Student: Which surface of the target does this binder cover?

Tutor: A mostly helical face of the bacterial large ribosomal subunit protein bL17, along with neighboring strands and a loop. It mixes charged side chains with exposed hydrophobic ones, and the 74-residue minibinder meets it with its second and third helices. Every structure and binding effect here is computed, not measured.

Student: The target sequence is: MRHKVKRKKLNMQRDHRKALLRNLATSIILFENVKTTSAKAKQVRPIVERLITKAKTKDTVTAIRQIERVVFDDKAGKKLIEVLKDRYKDRPGGYTRIIKLGHRAGDAAEMVQIQLV

The starting binder is: GKVAELFKRFVEEFLEEVGDEEFAEYMYENAEEMLQEYKDQFGGPDDEEAIRSFVKRQVKYNLKKVEEERRRQQ

Each candidate makes swaps in the best binder so far, the reference. Would p.Lys60Met make it lose grip?

Tutor: No, its predicted grip stays about the same. Lys60, in helix 3, only grazes target Phe72, and methionine finds no lasting partner. The reference stays.

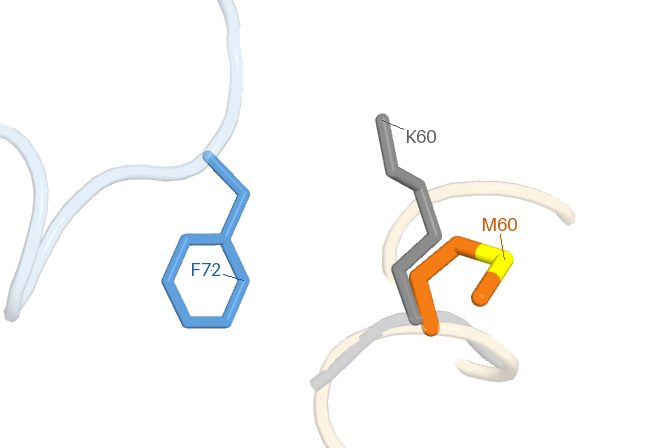
The p.Lys60Met swap beside target Phe72, with the old side chain gray, the new one orange and the target's residues blue. These views use one predicted model apiece and draw its polar contacts as dashes; the description keeps to bonds found in a majority of the models.

Student: How does p.Glu69Leu stack up against the reference?

Tutor: Roughly level in the prediction, so it is not kept. Glu69, late in helix 3, rests against target Met12 near the similarly charged Asp15. Leucine removes that repulsion but hardly reaches Met12, so gain and loss may cancel.

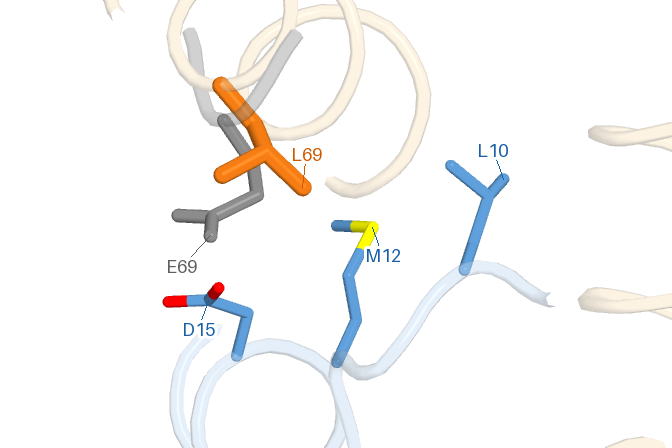
The p.Glu69Leu swap with target Leu10, Met12 and Asp15.

Student: Does p.Gln41Asp do anything to binding at all?

Tutor: Yes, it greatly weakens predicted binding. Gln41, in helix 2, nestles against target Leu24 and Val34, hydrogen-bonds to Ser27 and pairs backbone to backbone with Lys35. The candidate cannot be placed reliably; a shorter, charged side chain probably suits this partly hydrophobic spot poorly.

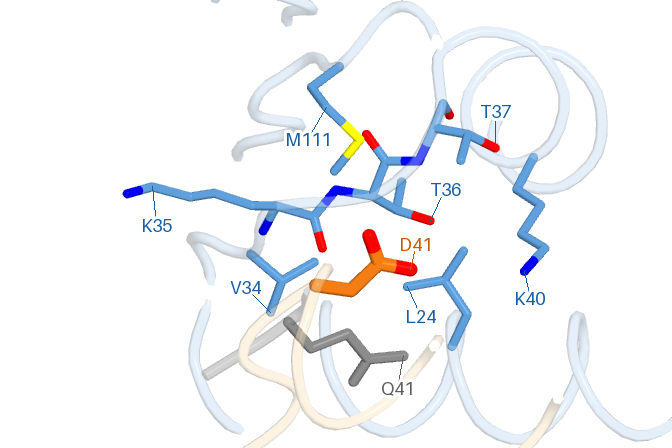
The p.Gln41Asp candidate laid onto the earlier pose, with target Leu24, Val34 and Lys35.

Student: Does p.Asn30Gln/p.Phe54Pro bind more tightly or more loosely than the reference?

Tutor: More loosely, as modelled. Gln30 keeps asparagine's contact with target His16 and adds a hydrogen bond. Pro54 trades the ring's contact with target Asn23 for a backbone hydrogen bond, while binder Gln41 loses its pairing with target Lys35. Proline may strain helix 3, but neither swap is tested alone.

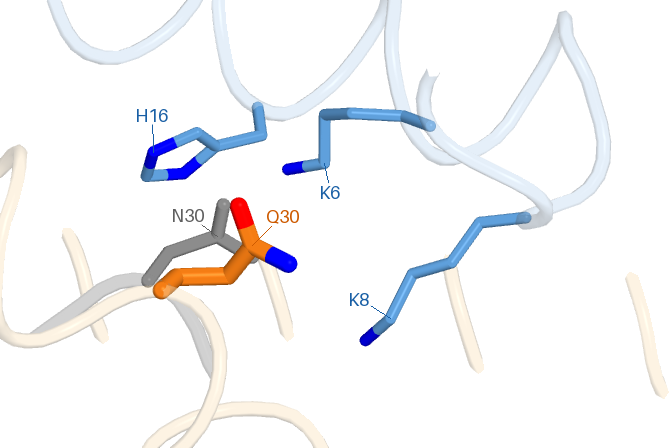
The p.Asn30Gln swap with target Lys6, Lys8 and His16.

Student: Is p.Tyr61Phe a stronger binder than the reference?

Tutor: No, it is predicted to be equivalent, and tyrosine stays. Either ring reaches from helix 3 to target Ala19, Arg22, Asn23, Val71 and Phe72. Phenylalanine gives up hydrogen bonds to target Thr26 and the Phe72 backbone, suggesting that the ring matters more than its hydroxyl.

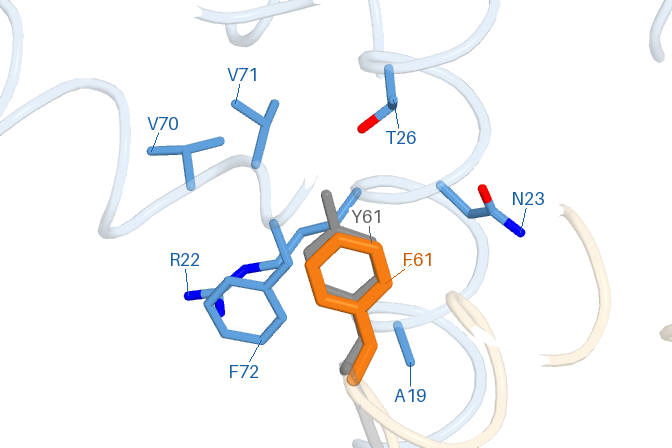
The p.Tyr61Phe swap among target Ala19, Arg22, Asn23, Thr26 and Phe72.

Student: Does p.Glu22Trp bring about stronger binding?

Tutor: No; computed binding roughly matches the reference, which stands. Glu22, in helix 2, touches target Lys9, whereas tryptophan lies against target Met12. One contact seems to substitute for the other.

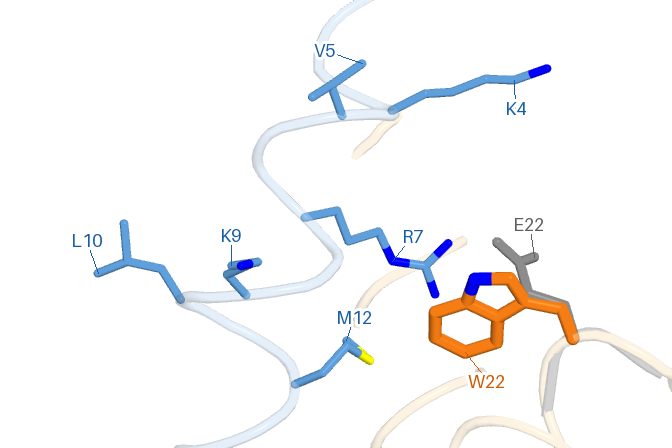
The p.Glu22Trp swap with target Lys9, Leu10 and Met12.

Student: If p.Glu33Met were made, would the binder lose grip?

Tutor: Yes, its grip is expected to loosen. Glu33, in helix 2, touches target Leu20 and forms a salt bridge with Lys40. Methionine keeps Leu20 and reaches target His16, but cannot pair with a charge. Binder Asp40 also loses its close fit against target Arg104. Which change matters is uncertain.

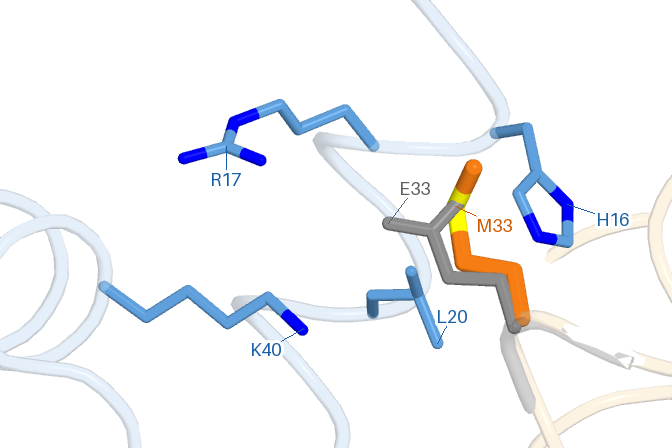
The p.Glu33Met swap with target His16, Leu20 and Lys40.

Student: How does p.Gln41Ser/p.Tyr61Ser compare with the reference?

Tutor: Far behind it in predicted binding, with no dependable placement on the target. Serine is probably too small to replace either glutamine against target Leu24 and Val34 or the ring beside target Phe72. Their shares of the loss cannot be separated.

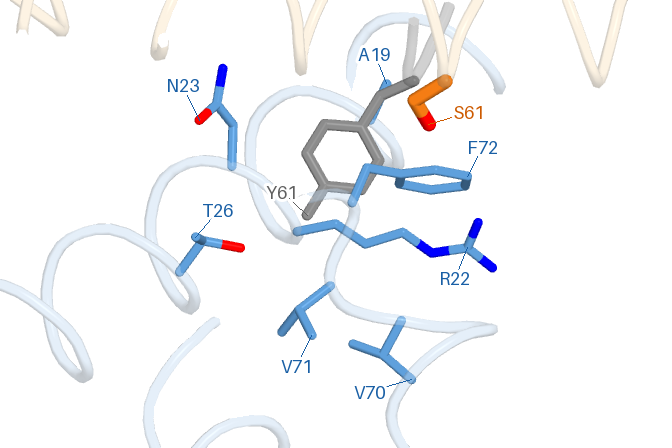
The p.Tyr61Ser swap with target Ala19, Arg22, Asn23 and Phe72.

Student: Does p.Arg57Lys affect binding at all?

Tutor: Yes, it weakens modelled binding. Arg57, in helix 3, hydrogen-bonds to target Asn23, lies along Asn23, Thr26 and Asp73, and forms a salt bridge with Asp73. Lysine retains only Asp73, bridge included. Charge alone appears insufficient without arginine's broad, hydrogen-bonding tip.

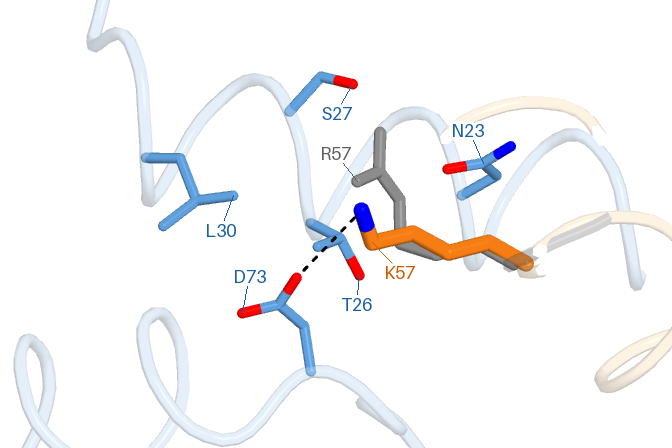
The p.Arg57Lys swap with target Asn23, Thr26 and Asp73.

Student: Does p.Gln41Phe hold the target more tightly or more loosely?

Tutor: More loosely, by prediction. The ring meets target Leu20 and Leu24, but the hydrogen bonds to Ser27 and Lys35 vanish. The binder shifts, and its Glu33 leaves target Leu20 and Lys40. Hydrophobic bulk apparently cannot replace glutamine's combination of reach and polarity.

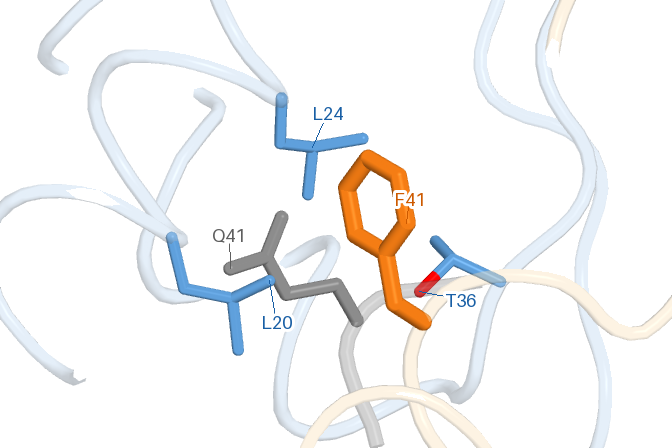
The p.Gln41Phe swap with target Leu20, Leu24 and Thr36, the old binder laid onto the new pose.

Student: Is p.Glu69Arg a stronger binder than the reference?

Tutor: Yes, it is predicted to be stronger and becomes the reference. Arginine leaves target Met12 for Asn11 and Asp15, turning repulsion from Asp15 into a salt bridge. Binder Glu22 also gains a bridge to target Lys8. Since leucine here is neutral, attracting the target's acid probably matters more than merely removing the binder's.

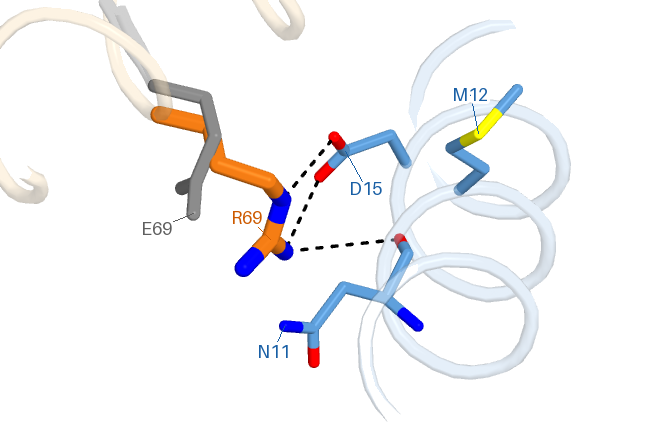
The p.Glu69Arg swap with target Asn11, Met12 and Asp15.

Student: Does p.Glu33Gly bring about stronger binding than this new reference?

Tutor: No; predicted binding is about equal, and glutamate stays. Glycine abandons target Leu20, the Lys40 salt bridge and a hydrogen bond that this reference makes to His16. So that bridge looks dispensable, and its loss alone is a poor explanation for methionine's setback. The contacts leave the difference unexplained.

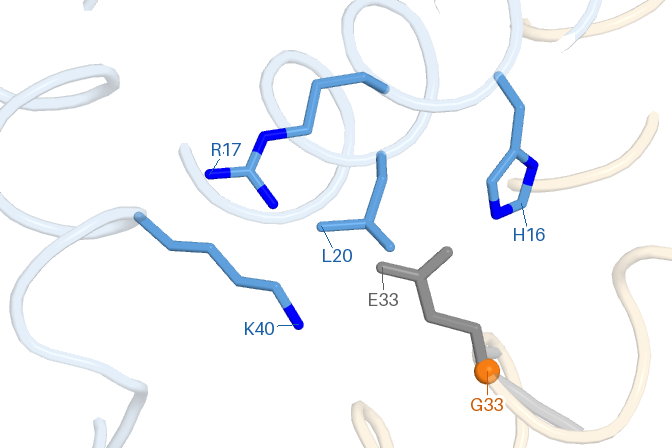
The p.Glu33Gly swap with target His16, Leu20 and Lys40.

Student: Would p.Asp40Trp cost the binder any grip?

Tutor: Yes, its computed grip loosens greatly. Both side chains reach from helix 2 to target Arg104 and Met111, but only aspartate forms a salt bridge with Arg104. Binder Gln36 also loses Arg104, and the bridges to target Lys8 and Lys40 disappear. Lost charge and added bulk may both contribute.

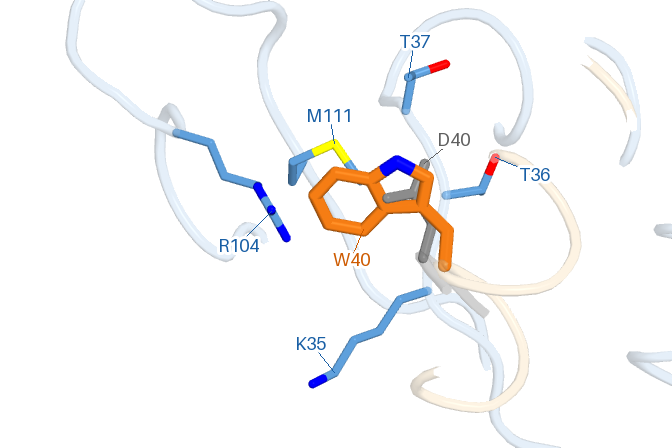
The p.Asp40Trp swap with target Arg104 and Met111.

Student: How does p.Lys64Phe stack up?

Tutor: Ahead in the prediction, so it is carried forward. Lys64, in helix 3, touches target Phe72; phenylalanine contacts both Phe72 and Arg22. A flat, uncharged ring plausibly suits those aromatic and positive neighbors better than lysine does. Binder Arg57 also gains a hydrogen bond to target Ser27.

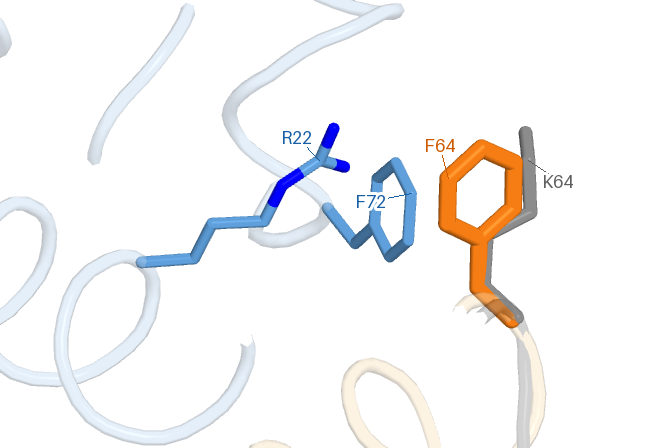
The p.Lys64Phe swap with target Arg22 and Phe72.

Student: Does p.Ala50Leu/p.Asn62Glu do anything to binding?

Tutor: Yes, it strengthens predicted binding, and both helix 3 swaps join the reference. Ala50 has no stable partner, while the longer leucine reaches target Phe31. Glu62 preserves asparagine's hydrogen bond to target His16 and contact with Ala19, and fits more closely against His16. Either swap, or both, could be responsible.

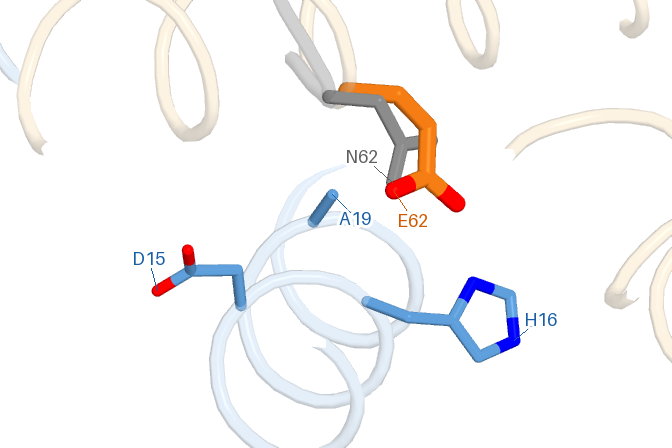
The p.Asn62Glu swap with target Asp15, His16 and Ala19.

Student: Is binding tighter or looser with p.Gly43Asp?

Tutor: Much looser, as modelled. Gly43, in a binder loop, makes no lasting target contact. Aspartate gains a salt bridge to target Lys35, yet the bridges to target Lys8 and Lys40 go, as does binder Gln36's contact with target Arg104. Glycine may permit a backbone turn that aspartate strains.

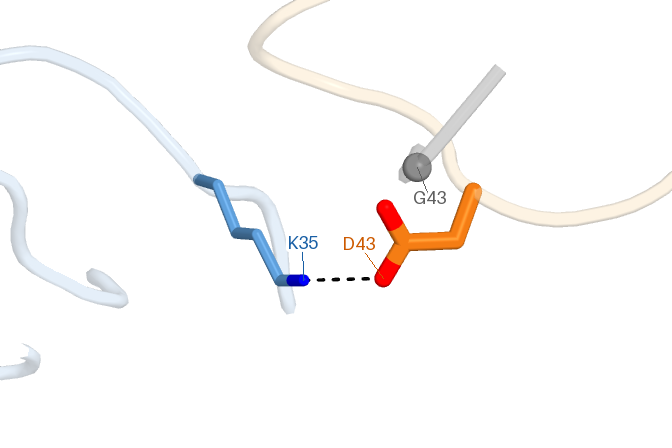
The p.Gly43Asp swap beside target Lys35.

Student: Is p.Glu37Phe a stronger binder than the reference?

Tutor: No, it is predicted to be far weaker. Glu37, in helix 2, touches target Leu20, hydrogen-bonds to Thr36 and pairs with the charge of Lys40. Phenylalanine contacts target Leu20, Leu24 and Lys40 but makes neither polar link, and binder Gln41 loses target Val34. This spot seems to need the acid.

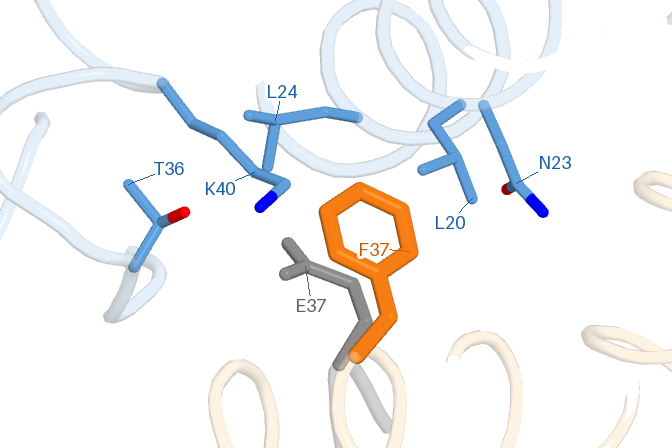
The p.Glu37Phe swap with target Leu20, Leu24, Thr36 and Lys40.

Student: Does p.Lys8Tyr/p.Ile51Val bring about stronger binding?

Tutor: No, computed binding weakens. Binder positions 8, in helix 1, and 51, in helix 3, have no persistent target contact before or after, so contacts do not explain it. An effect on the binder's own fold is possible.

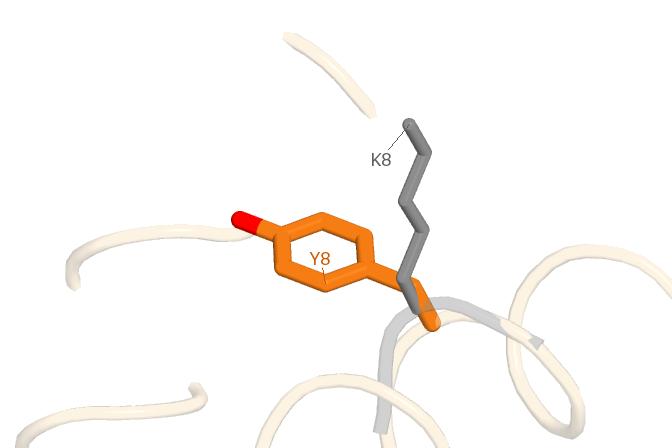
The p.Lys8Tyr swap, with no target residue close enough to draw.

Student: Would p.Glu37Arg/p.Lys65Arg lose grip on the target?

Tutor: Yes, its predicted grip loosens greatly, and no trustworthy bound arrangement emerges. Arg37 would put a positive charge where glutamate pairs with target Lys40. Lys65, in helix 3, touches target Asp15 and Lys18, and arginine preserves its charge. The reversal at 37 is the likelier cause, though it is not isolated.

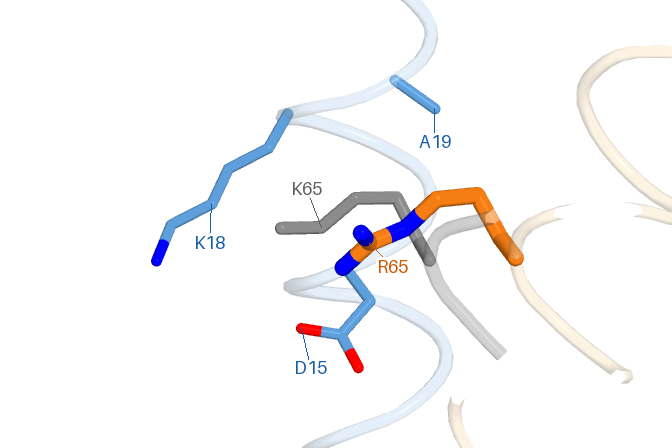
The p.Lys65Arg swap with target Asp15, Lys18 and Ala19.

Student: Which design comes out best overall?

Tutor: The one carrying p.Ala50Leu/p.Asn62Glu/p.Lys64Phe/p.Glu69Arg. It is predicted to bind far better than the start, with a confidently modelled interface.

Its sequence is: GKVAELFKRFVEEFLEEVGDEEFAEYMYENAEEMLQEYKDQFGGPDDEELIRSFVKRQVKYELFKVEERRRRQQ

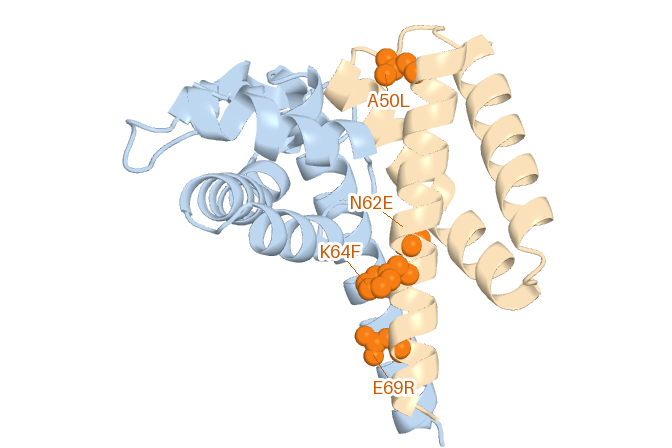
The whole final complex, with the target pale blue, the binder pale orange and side chains that differ from the start as orange spheres.

Student: What does this target want from a binder?

Tutor: On helix 2, the predictions favor acids at 37 and 40, facing target Lys40 and Arg104, and glutamine at 41, combining hydrophobic contact with hydrogen bonds. Glycine is favored at 43 in the following loop.

On helix 3, they favor arginine at 57, aromatic rings at 61 and 64 around target Arg22 and Phe72, and arginine at 69 opposite target Asp15. Leu50 and Glu62 are favored as a pair, reaching target Phe31 and His16. Binder positions 22 and 60 tolerate the swaps tried, while 33 accepts glycine but fares worse with methionine.

The predictions argue against bulky aromatics at 37, 40 or 41, aspartate at 41 or 43, and lysine at 57. Paired swaps also cast doubt on a positive charge at 37, proline within helix 3, serines at 41 and 61, and changing 8 and 51 together. A new contact is not enough when established ones are lost, and residues that never touch the target can still matter.